Nanobody substitutions against a DUF1905 protein

A phenylalanine in a target loop, met by side chains from every CDR of the starting nanobody, marks this site on a DUF1905 domain-containing protein from Alphaproteobacteria. Every structure and binding effect described here is predicted by computation, not measured.

Target: MAEGFTFTARILRKEAFLPRYVVVKPEFVLGRTGSFAALVSLNGSAPFARTVHPWGKGSEAFFFNLTEPQCRKAGVDTGSVCEVRVEPLDR

Starting nanobody: QVQLQESGGGLVQAGGSLRLSCAASGRTGDIFIMGWFRQAPGKEREFVAAINWDTGRTKYVDSVKGRFTISRDNSKNTVYLEMNSLKPEDTAVYYCGAIDYNSDGPRSPSAYTYWGQGTQVTVSS

Structure prediction before any mutation:
């Protein structure tokens, strides 16, 4: 049974054309090898669905992307530090 | 799994127009970027245009700027390539691609996780 978890993270973006994203550190995804669906909340805002993906390239970290409306509703932007809640949607 | 299906290719006279469509189906909720590439006989697949689903921002290869327009209809999970002022050099198989997670940018074919089967565009003199 997958448990939800909370952490502090910075909202990142590689360049203006690409989406914003959050890195999920390996300690929160131990035992996972593939993508999983989750509910995400930023700074206690209304949760929204995202797929959490392995970072790949030899990293054990995961990540998920954010849309402009998701960031706006949570009051965050690239560079913001926020509280992130992730609730895996079990399978 | 995401499935991409192109349509709208065909034969057209130089100076003419075509509109290509690429419909996405399956697990499409995390597609953030879709792009068009093309491949002429004996050449590598090359970038034509890309669009960010969320923001609508676009990128084009220089040779098509002012002639081609990429657009999206998120309610239909479909991206379009409106091609105007077509030239014989535009003759190719056009492929639709999608990026659903981390990316090195929209111009490299290696950034794309999913591809369509392609649609032939032939521009005659």
């Amino acid at each position: 049974m997958a448990e939800g978890f909370t952490f502090t993270a910075r909202i990142l973006r590689k360049e203006a054309f690409l989406p914003r994203y959050v890195v999920v550190k390996p300690e929160f995804v131990l035992g996972r090898t593939g993508s999983f669906a989750a509910l995400v909340s930023l700074n206690g805002s209304a949760p929204f669905a995202r797929t959490v993906h392995p970072w790949g390239k030899g990293s054990e970290a995961f990540f998920f992307n954010l849309t402009e409306p998701q960031c706006r509703k949570a009051g965050v932007d690239t560079g913001s530090v926020c509280e992130v809640r992730v609730e895996p949607l079990d399978r | 799994q995401v499935q991409l299906q192109e349509s709208g290719g065909g034969l057209v006279q130089a100076g003419g127009s075509l509109r290509l469509s690429c419909a996405a189906s399956g697990r499409t909720g995390d597609i953030f970027i879709m792009g068009w590439f093309r491949q002429a006989p004996g050449k590598e697949r090359e970038f034509v245009a890309a669009i960010n689903w969320d923001t609508g921002r676009t990128k084009y290869v220089d040779s098509v700027k002012g002639r081609f327009t990429i657009s999206r209809d998120n309610s239909k999970n479909t991206v379009y390539l409106e091609m105007n002022s077509l030239k014989p050099e535009d003759t190719a198989v056009y492929y639709c691609g999608a990026i659903d997670y981390n990316s090195d940018g929209p111009r490299s074919p290696s950034a794309y996780t999913y591809w369509g089967q392609g649609t032939q565009v032939t521009v005659s003199s």

Numbering is sequential along each chain, without an antibody scheme. Each round alters the parent sequence, meaning the best nanobody so far. Substitutions come in pairs, so their individual effects are uncertain.

Round 1. Problem: Binder Phe32, in CDR1, lies against target Pro19, Arg50, Asn65, Leu66 and Thr67, and binder Arg57, in CDR2, against target Phe17. What does Phe32→Ala/Arg57→Ile do? Solution: Predicted affinity falls. No reliable pose emerges, so neither substitution can be singled out.

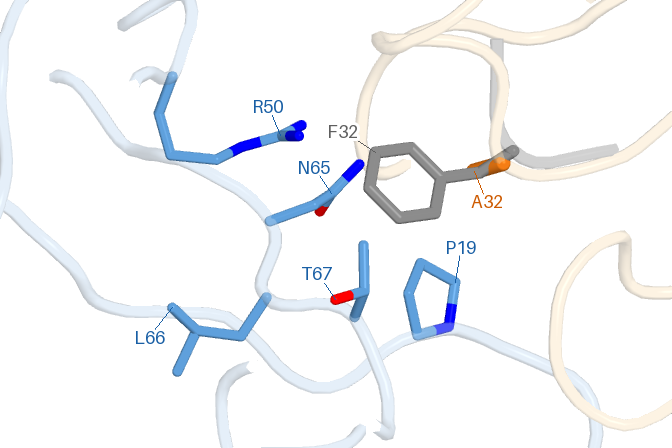
Phe32→Ala near target Pro19, Arg50 and Asn65, with the old side chain gray, the new one orange and target residues blue. Only one of the repeated predictions is pictured each time, with dashes for its possible hydrogen bonds; some don't hold up in repeat predictions, and the text doesn't count them.

Round 2. Problem: Binder Asp104, in CDR3, forms a salt bridge with target Lys57, while Phe32 covers the patch around target Pro19. How does Phe32→Leu/Asp104→Glu fare? Solution: It underperforms in silico, and its placement is uncertain. Keeping hydrophobicity and charge is insufficient here, perhaps because both shapes change.

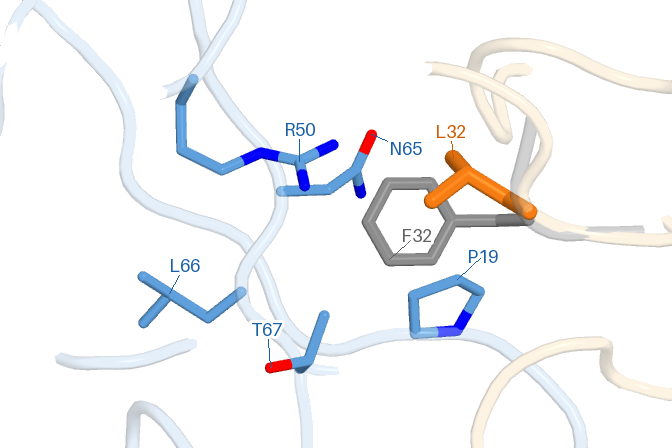
Phe32→Leu beside target Pro19, Arg50 and Asn65.

Round 3. Problem: Binder Asp54, in CDR2, touches target Thr67 and hydrogen-bonds to the backbone of target Glu68, despite their like charges. With Phe32 still on its patch, what follows from Phe32→Gln/Asp54→Gln? Solution: The modelled interface deteriorates sharply, leaving no dependable pose. The longer Gln54 may miss the backbone bond.

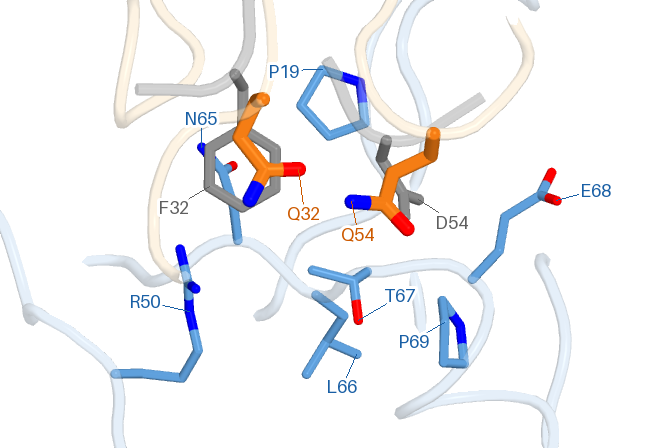
Phe32→Gln/Asp54→Gln with target Pro19, Arg50, Thr67 and Glu68.

Round 4. Problem: Binder Asp54 sits by target Glu68, and binder Asn102, in CDR3, rests on target Phe63. What about Asp54→Asn/Asn102→Asp? Solution: Predicted affinity falls, without a trustworthy pose. Any relief of repulsion may be outweighed by putting a charge against an aromatic ring.

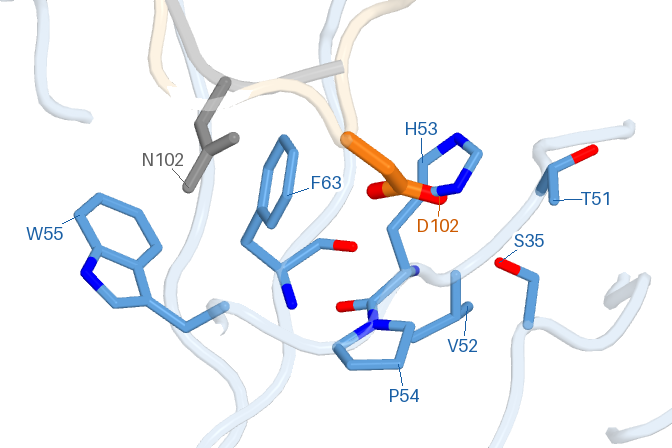
Asn102→Asp laid onto the parent's pose, near target His53, Trp55 and Phe63.

Round 5. Problem: In CDR3, binder Tyr101 presses against target His53 and Phe63, while Gly105 grazes target Leu18. How does Tyr101→Asn/Gly105→Asp compare? Solution: It outperforms in silico and becomes the parent sequence. Asn101 only brushes target Phe63 and Asn65, and Asp105 has no lasting contact, so the contacts leave the gain unexplained.

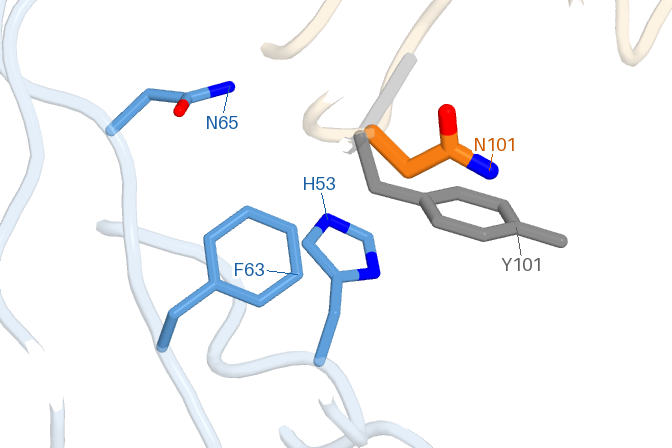
Tyr101→Asn near target His53, Phe63 and Asn65.

Round 6. Problem: Binder Asn52, in CDR2, hydrogen-bonds to the backbone of target Phe17, and both it and Pro106, in CDR3, lean on that residue. What does Asn52→Phe/Pro106→Val do? Solution: Predicted affinity falls steeply, and no pose is convincing. Phenylalanine cannot supply that bond, and losing proline may loosen CDR3.

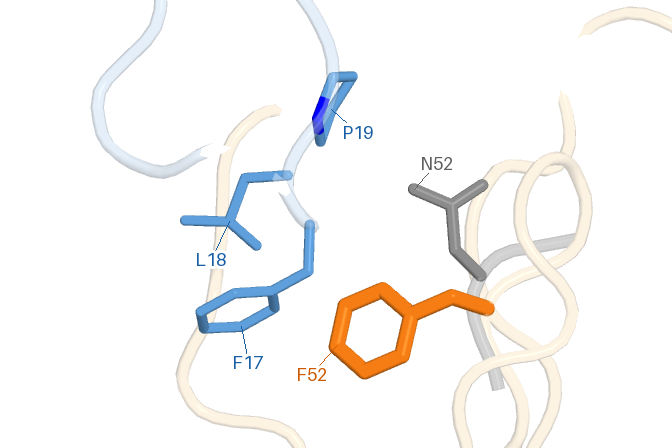
Asn52→Phe beside target Phe17, Leu18 and Pro19.

Round 7. Problem: Binder Asp30, in CDR1, forms a salt bridge with target Arg50 and hydrogen-bonds to target Thr51, while Ala50, in CDR2, touches target Phe17. What follows from Asp30→Lys/Ala50→Leu? Solution: The variant badly underperforms in silico and has no settled pose. Lysine may repel the target's arginine, and leucine may crowd its phenylalanine.

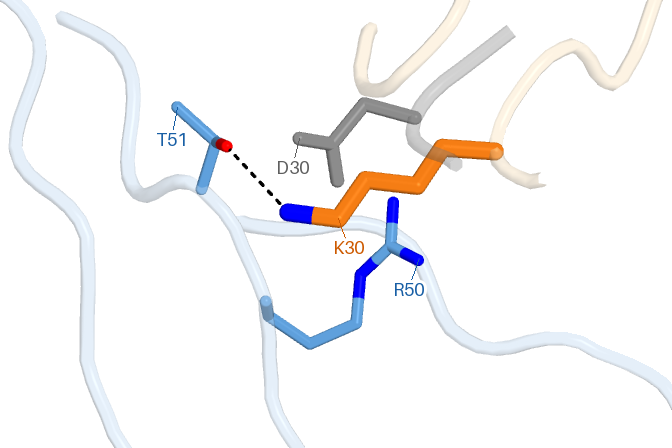
Asp30→Lys facing target Arg50 and Thr51.

Round 8. Problem: Binder Ile51, in CDR2, skims target Phe17, and Asn102 now rests on target Tyr21 and Phe63. How does Ile51→Thr/Asn102→Arg fare? Solution: Predicted affinity holds about level, and the parent stays. Thr51 remains marginal. Arg102 lies against target Trp55, Lys57 and Phe63 and bonds to the Trp55 backbone. Repulsion from target Lys14 and Lys57, plus lost packing of binder Ala50 and Asn52 on Phe17, may cancel those gains.

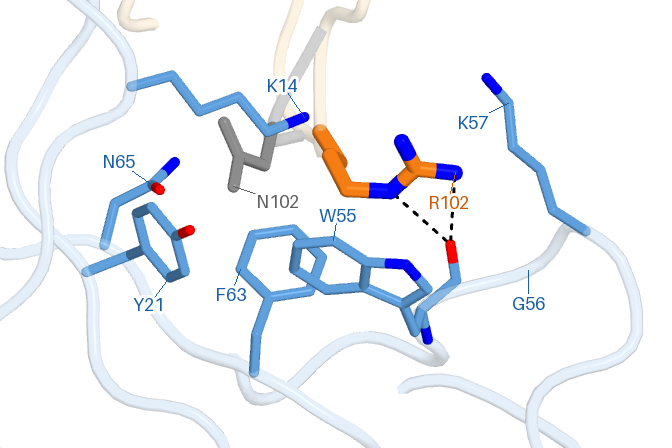
Asn102→Arg among target Lys14, Trp55, Lys57 and Phe63.

Round 9. Problem: Binder Gly29, in CDR1, hydrogen-bonds through its backbone to target Arg50, and Asp104 now pairs with target Lys14 and Lys57. What about Gly29→Phe/Asp104→Glu? Solution: The modelled interface is about as good as before, so the parent is retained. Phe29 keeps the bond and adds packing on target Ala49 and Arg50, but Glu104 loses the salt bridges. The effects plausibly offset each other.

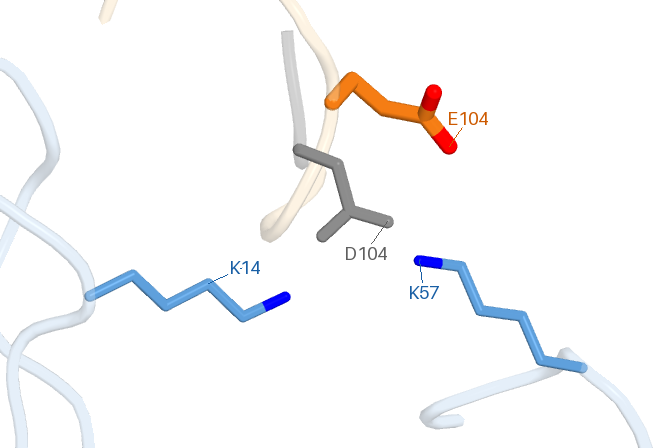
Asp104→Glu near target Lys14 and Lys57.

Round 10. Problem: In CDR2, binder Asn52 bonds to the target's Phe17 backbone, and Thr55 touches target Glu68. What does Asn52→Leu/Thr55→Lys do? Solution: Predicted affinity falls a long way, with no credible pose. Lysine could in principle pair with Glu68, but leucine lacks a hydrogen-bonding side chain, which again casts suspicion on replacing Asn52.

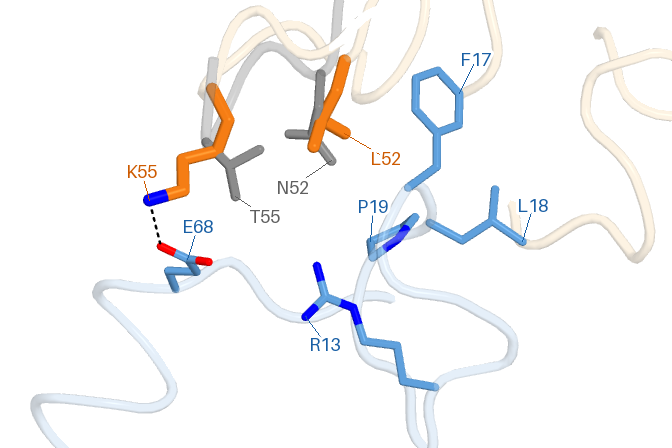
Asn52→Leu/Thr55→Lys with target Phe17, Pro19 and Glu68.

Round 11. Problem: Binder Gly29 and Phe32 both meet target Arg50, through a backbone bond and packing respectively. How does Gly29→Arg/Phe32→Leu compare? Solution: The modelled interface deteriorates severely. Arg29 loses the bond and hardly reaches target Ala49 and Arg50, possibly through charge repulsion. Leu32 retains packing only on target Pro19 and Asn65.

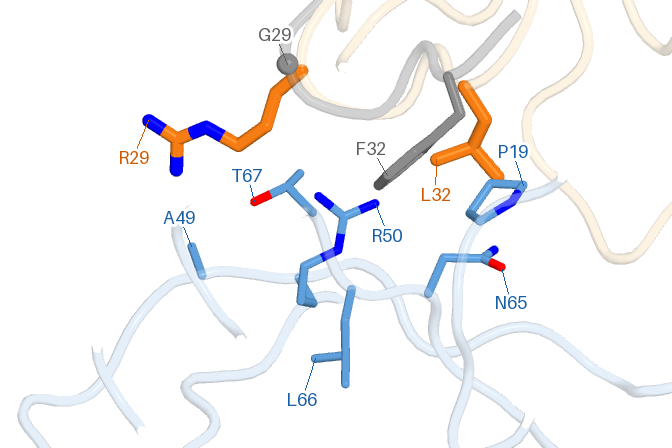
Gly29→Arg/Phe32→Leu near target Pro19, Ala49, Arg50 and Asn65.

Round 12. Problem: Binder Gly29 bonds to target Arg50, while binder Arg57 lies on target Ala16 and Phe17 and bonds to the Ala16 backbone. What follows from Gly29→Leu/Arg57→Gly? Solution: Predicted affinity rises, and both substitutions carry forward. Leu29 keeps the backbone bond and nestles against target Ala49 and Arg50, whereas Gly57 scarcely meets Phe17. The added nonpolar packing is a plausible contributor.

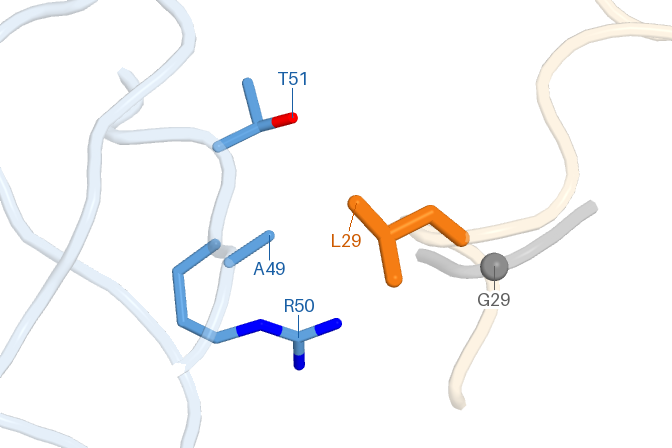
Gly29→Leu beside target Ala49, Arg50 and Thr51.

Round 13. Problem: Binder Gly57 grazes target Phe17, and Asp104 forms salt bridges with target Lys14 and Lys57. How does Gly57→Ile/Asp104→Glu fare? Solution: It underperforms in silico. Ile57 gains packing on Phe17, but Glu104 gives up the salt bridges, as in round 9. Its extra methylene probably misplaces the carboxylate.

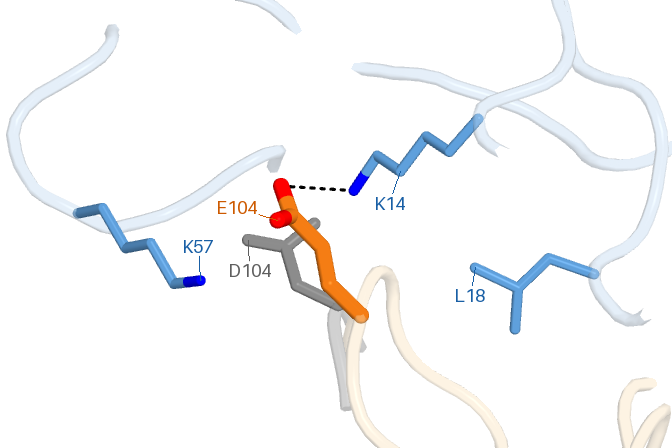
Asp104→Glu near target Lys14, Leu18 and Lys57.

Round 14. Problem: Binder Gly57 again grazes target Phe17, and Ile99, in CDR3, has no persistent target contact. What about Gly57→Ile/Ile99→Thr? Solution: The modelled interface improves, giving a new parent sequence. Ile57 covers target Ala16 and Phe17. Thr99 stays off the target, but neighbouring Asp100 gains a salt bridge with target Arg50 and trades its backbone bond to target His53 for side-chain contact. Binder Asp30 and Asn102 lose packing on target Thr51 and Trp55 respectively. Both nonpolar coverage and a CDR3 shift may help.

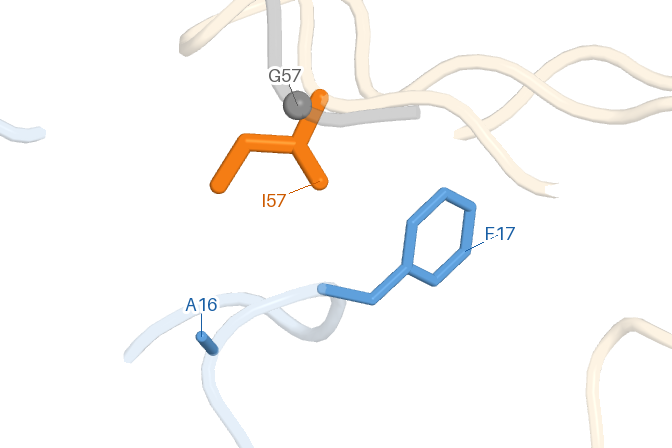
Gly57→Ile beside target Ala16 and Phe17.

Round 15. Problem: Binder Ile33, in CDR1, rests on target Phe17, whose backbone bonds to binder Asn52. What does Ile33→Gln/Asn52→Asp do? Solution: Predicted affinity falls sharply, and the pose cannot be trusted. Glutamine is a more polar neighbour for the ring, and aspartate's carboxylate cannot donate a hydrogen bond as asparagine's amide can.

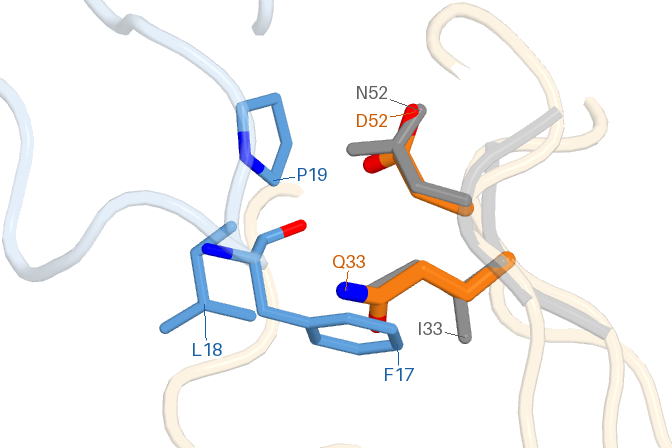
Ile33→Gln/Asn52→Asp laid onto the parent's pose, near target Phe17, Leu18 and Pro19.

Round 16. Problem: Binder Phe32 still covers the patch around target Pro19, while Ser103, in CDR3, touches target Trp55 and bonds to its backbone. How does Phe32→Ala/Ser103→Asn compare? Solution: It outperforms in silico, and both substitutions are kept. Asn103 preserves the Trp55 contacts and adds hydrogen bonds to target Lys14 and Lys57. Ala32 only brushes Pro19 and Asn65, and binder Leu29 and Asn102 lose packing on target Ala49 and Pro19 respectively. The new bonds may compensate, and Phe32 appears dispensable in this background.

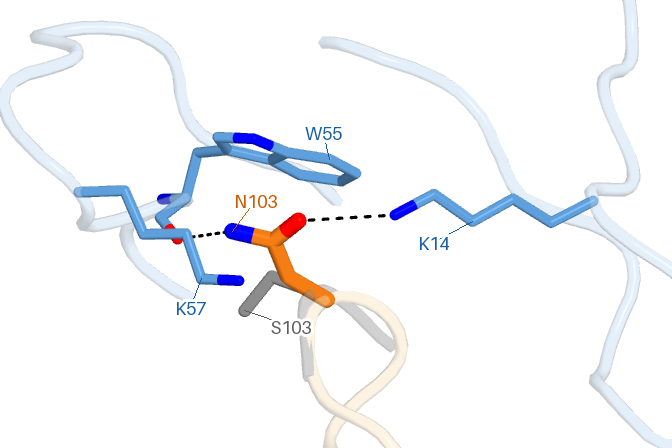
Ser103→Asn among target Lys14, Trp55 and Lys57.

The round 16 variant is the best overall, with a confidently modelled interface and predicted affinity far above the start. It carries Gly29→Leu/Phe32→Ala/Arg57→Ile/Ile99→Thr/Tyr101→Asn/Ser103→Asn/Gly105→Asp.

Final nanobody: QVQLQESGGGLVQAGGSLRLSCAASGRTLDIAIMGWFRQAPGKEREFVAAINWDTGITKYVDSVKGRFTISRDNSKNTVYLEMNSLKPEDTAVYYCGATDNNNDDPRSPSAYTYWGQGTQVTVSS

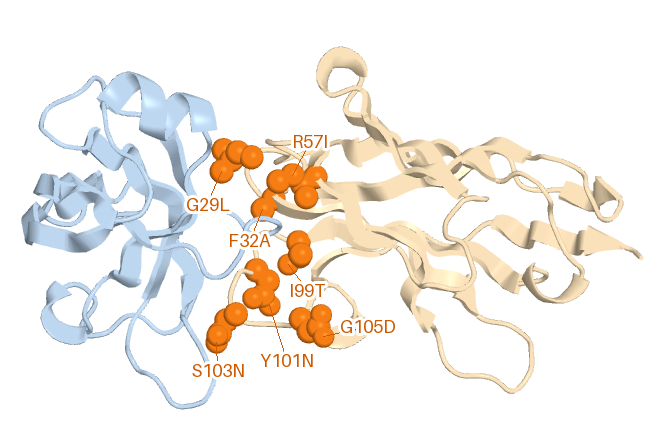
The final complex, with the target pale blue, the binder pale orange and side chains that differ from the start as orange spheres.

The predictions favor surrounding target Phe17 with nonpolar surface from binder Ile33, Ala50, Ile57, Pro106 and the stem of Lys59, while Asn52 bonds to its backbone. Around target Arg50 and Thr51, they favor a nonpolar residue at binder position 29 and aspartates at 30 and 100. Binder Asp54 and Thr55 hold the target's Thr67 and Glu68 edge. In CDR3, compact polar side chains suit the site: Asn102 against target Tyr21, Phe63 and Asn65, Asn103 among target Lys14, Trp55 and Lys57, and Asp104 paired with that Lys57.

Although every substitution has a partner, the predictions argue against replacing binder Asn52 or Asp54, placing positive charge at 29 or 30, and lengthening Asp104 to glutamate. The best design needs no aromatic ring at 32 or 101, though replacing Phe32 accompanies a predicted gain only alongside Asn103 in an already altered nanobody.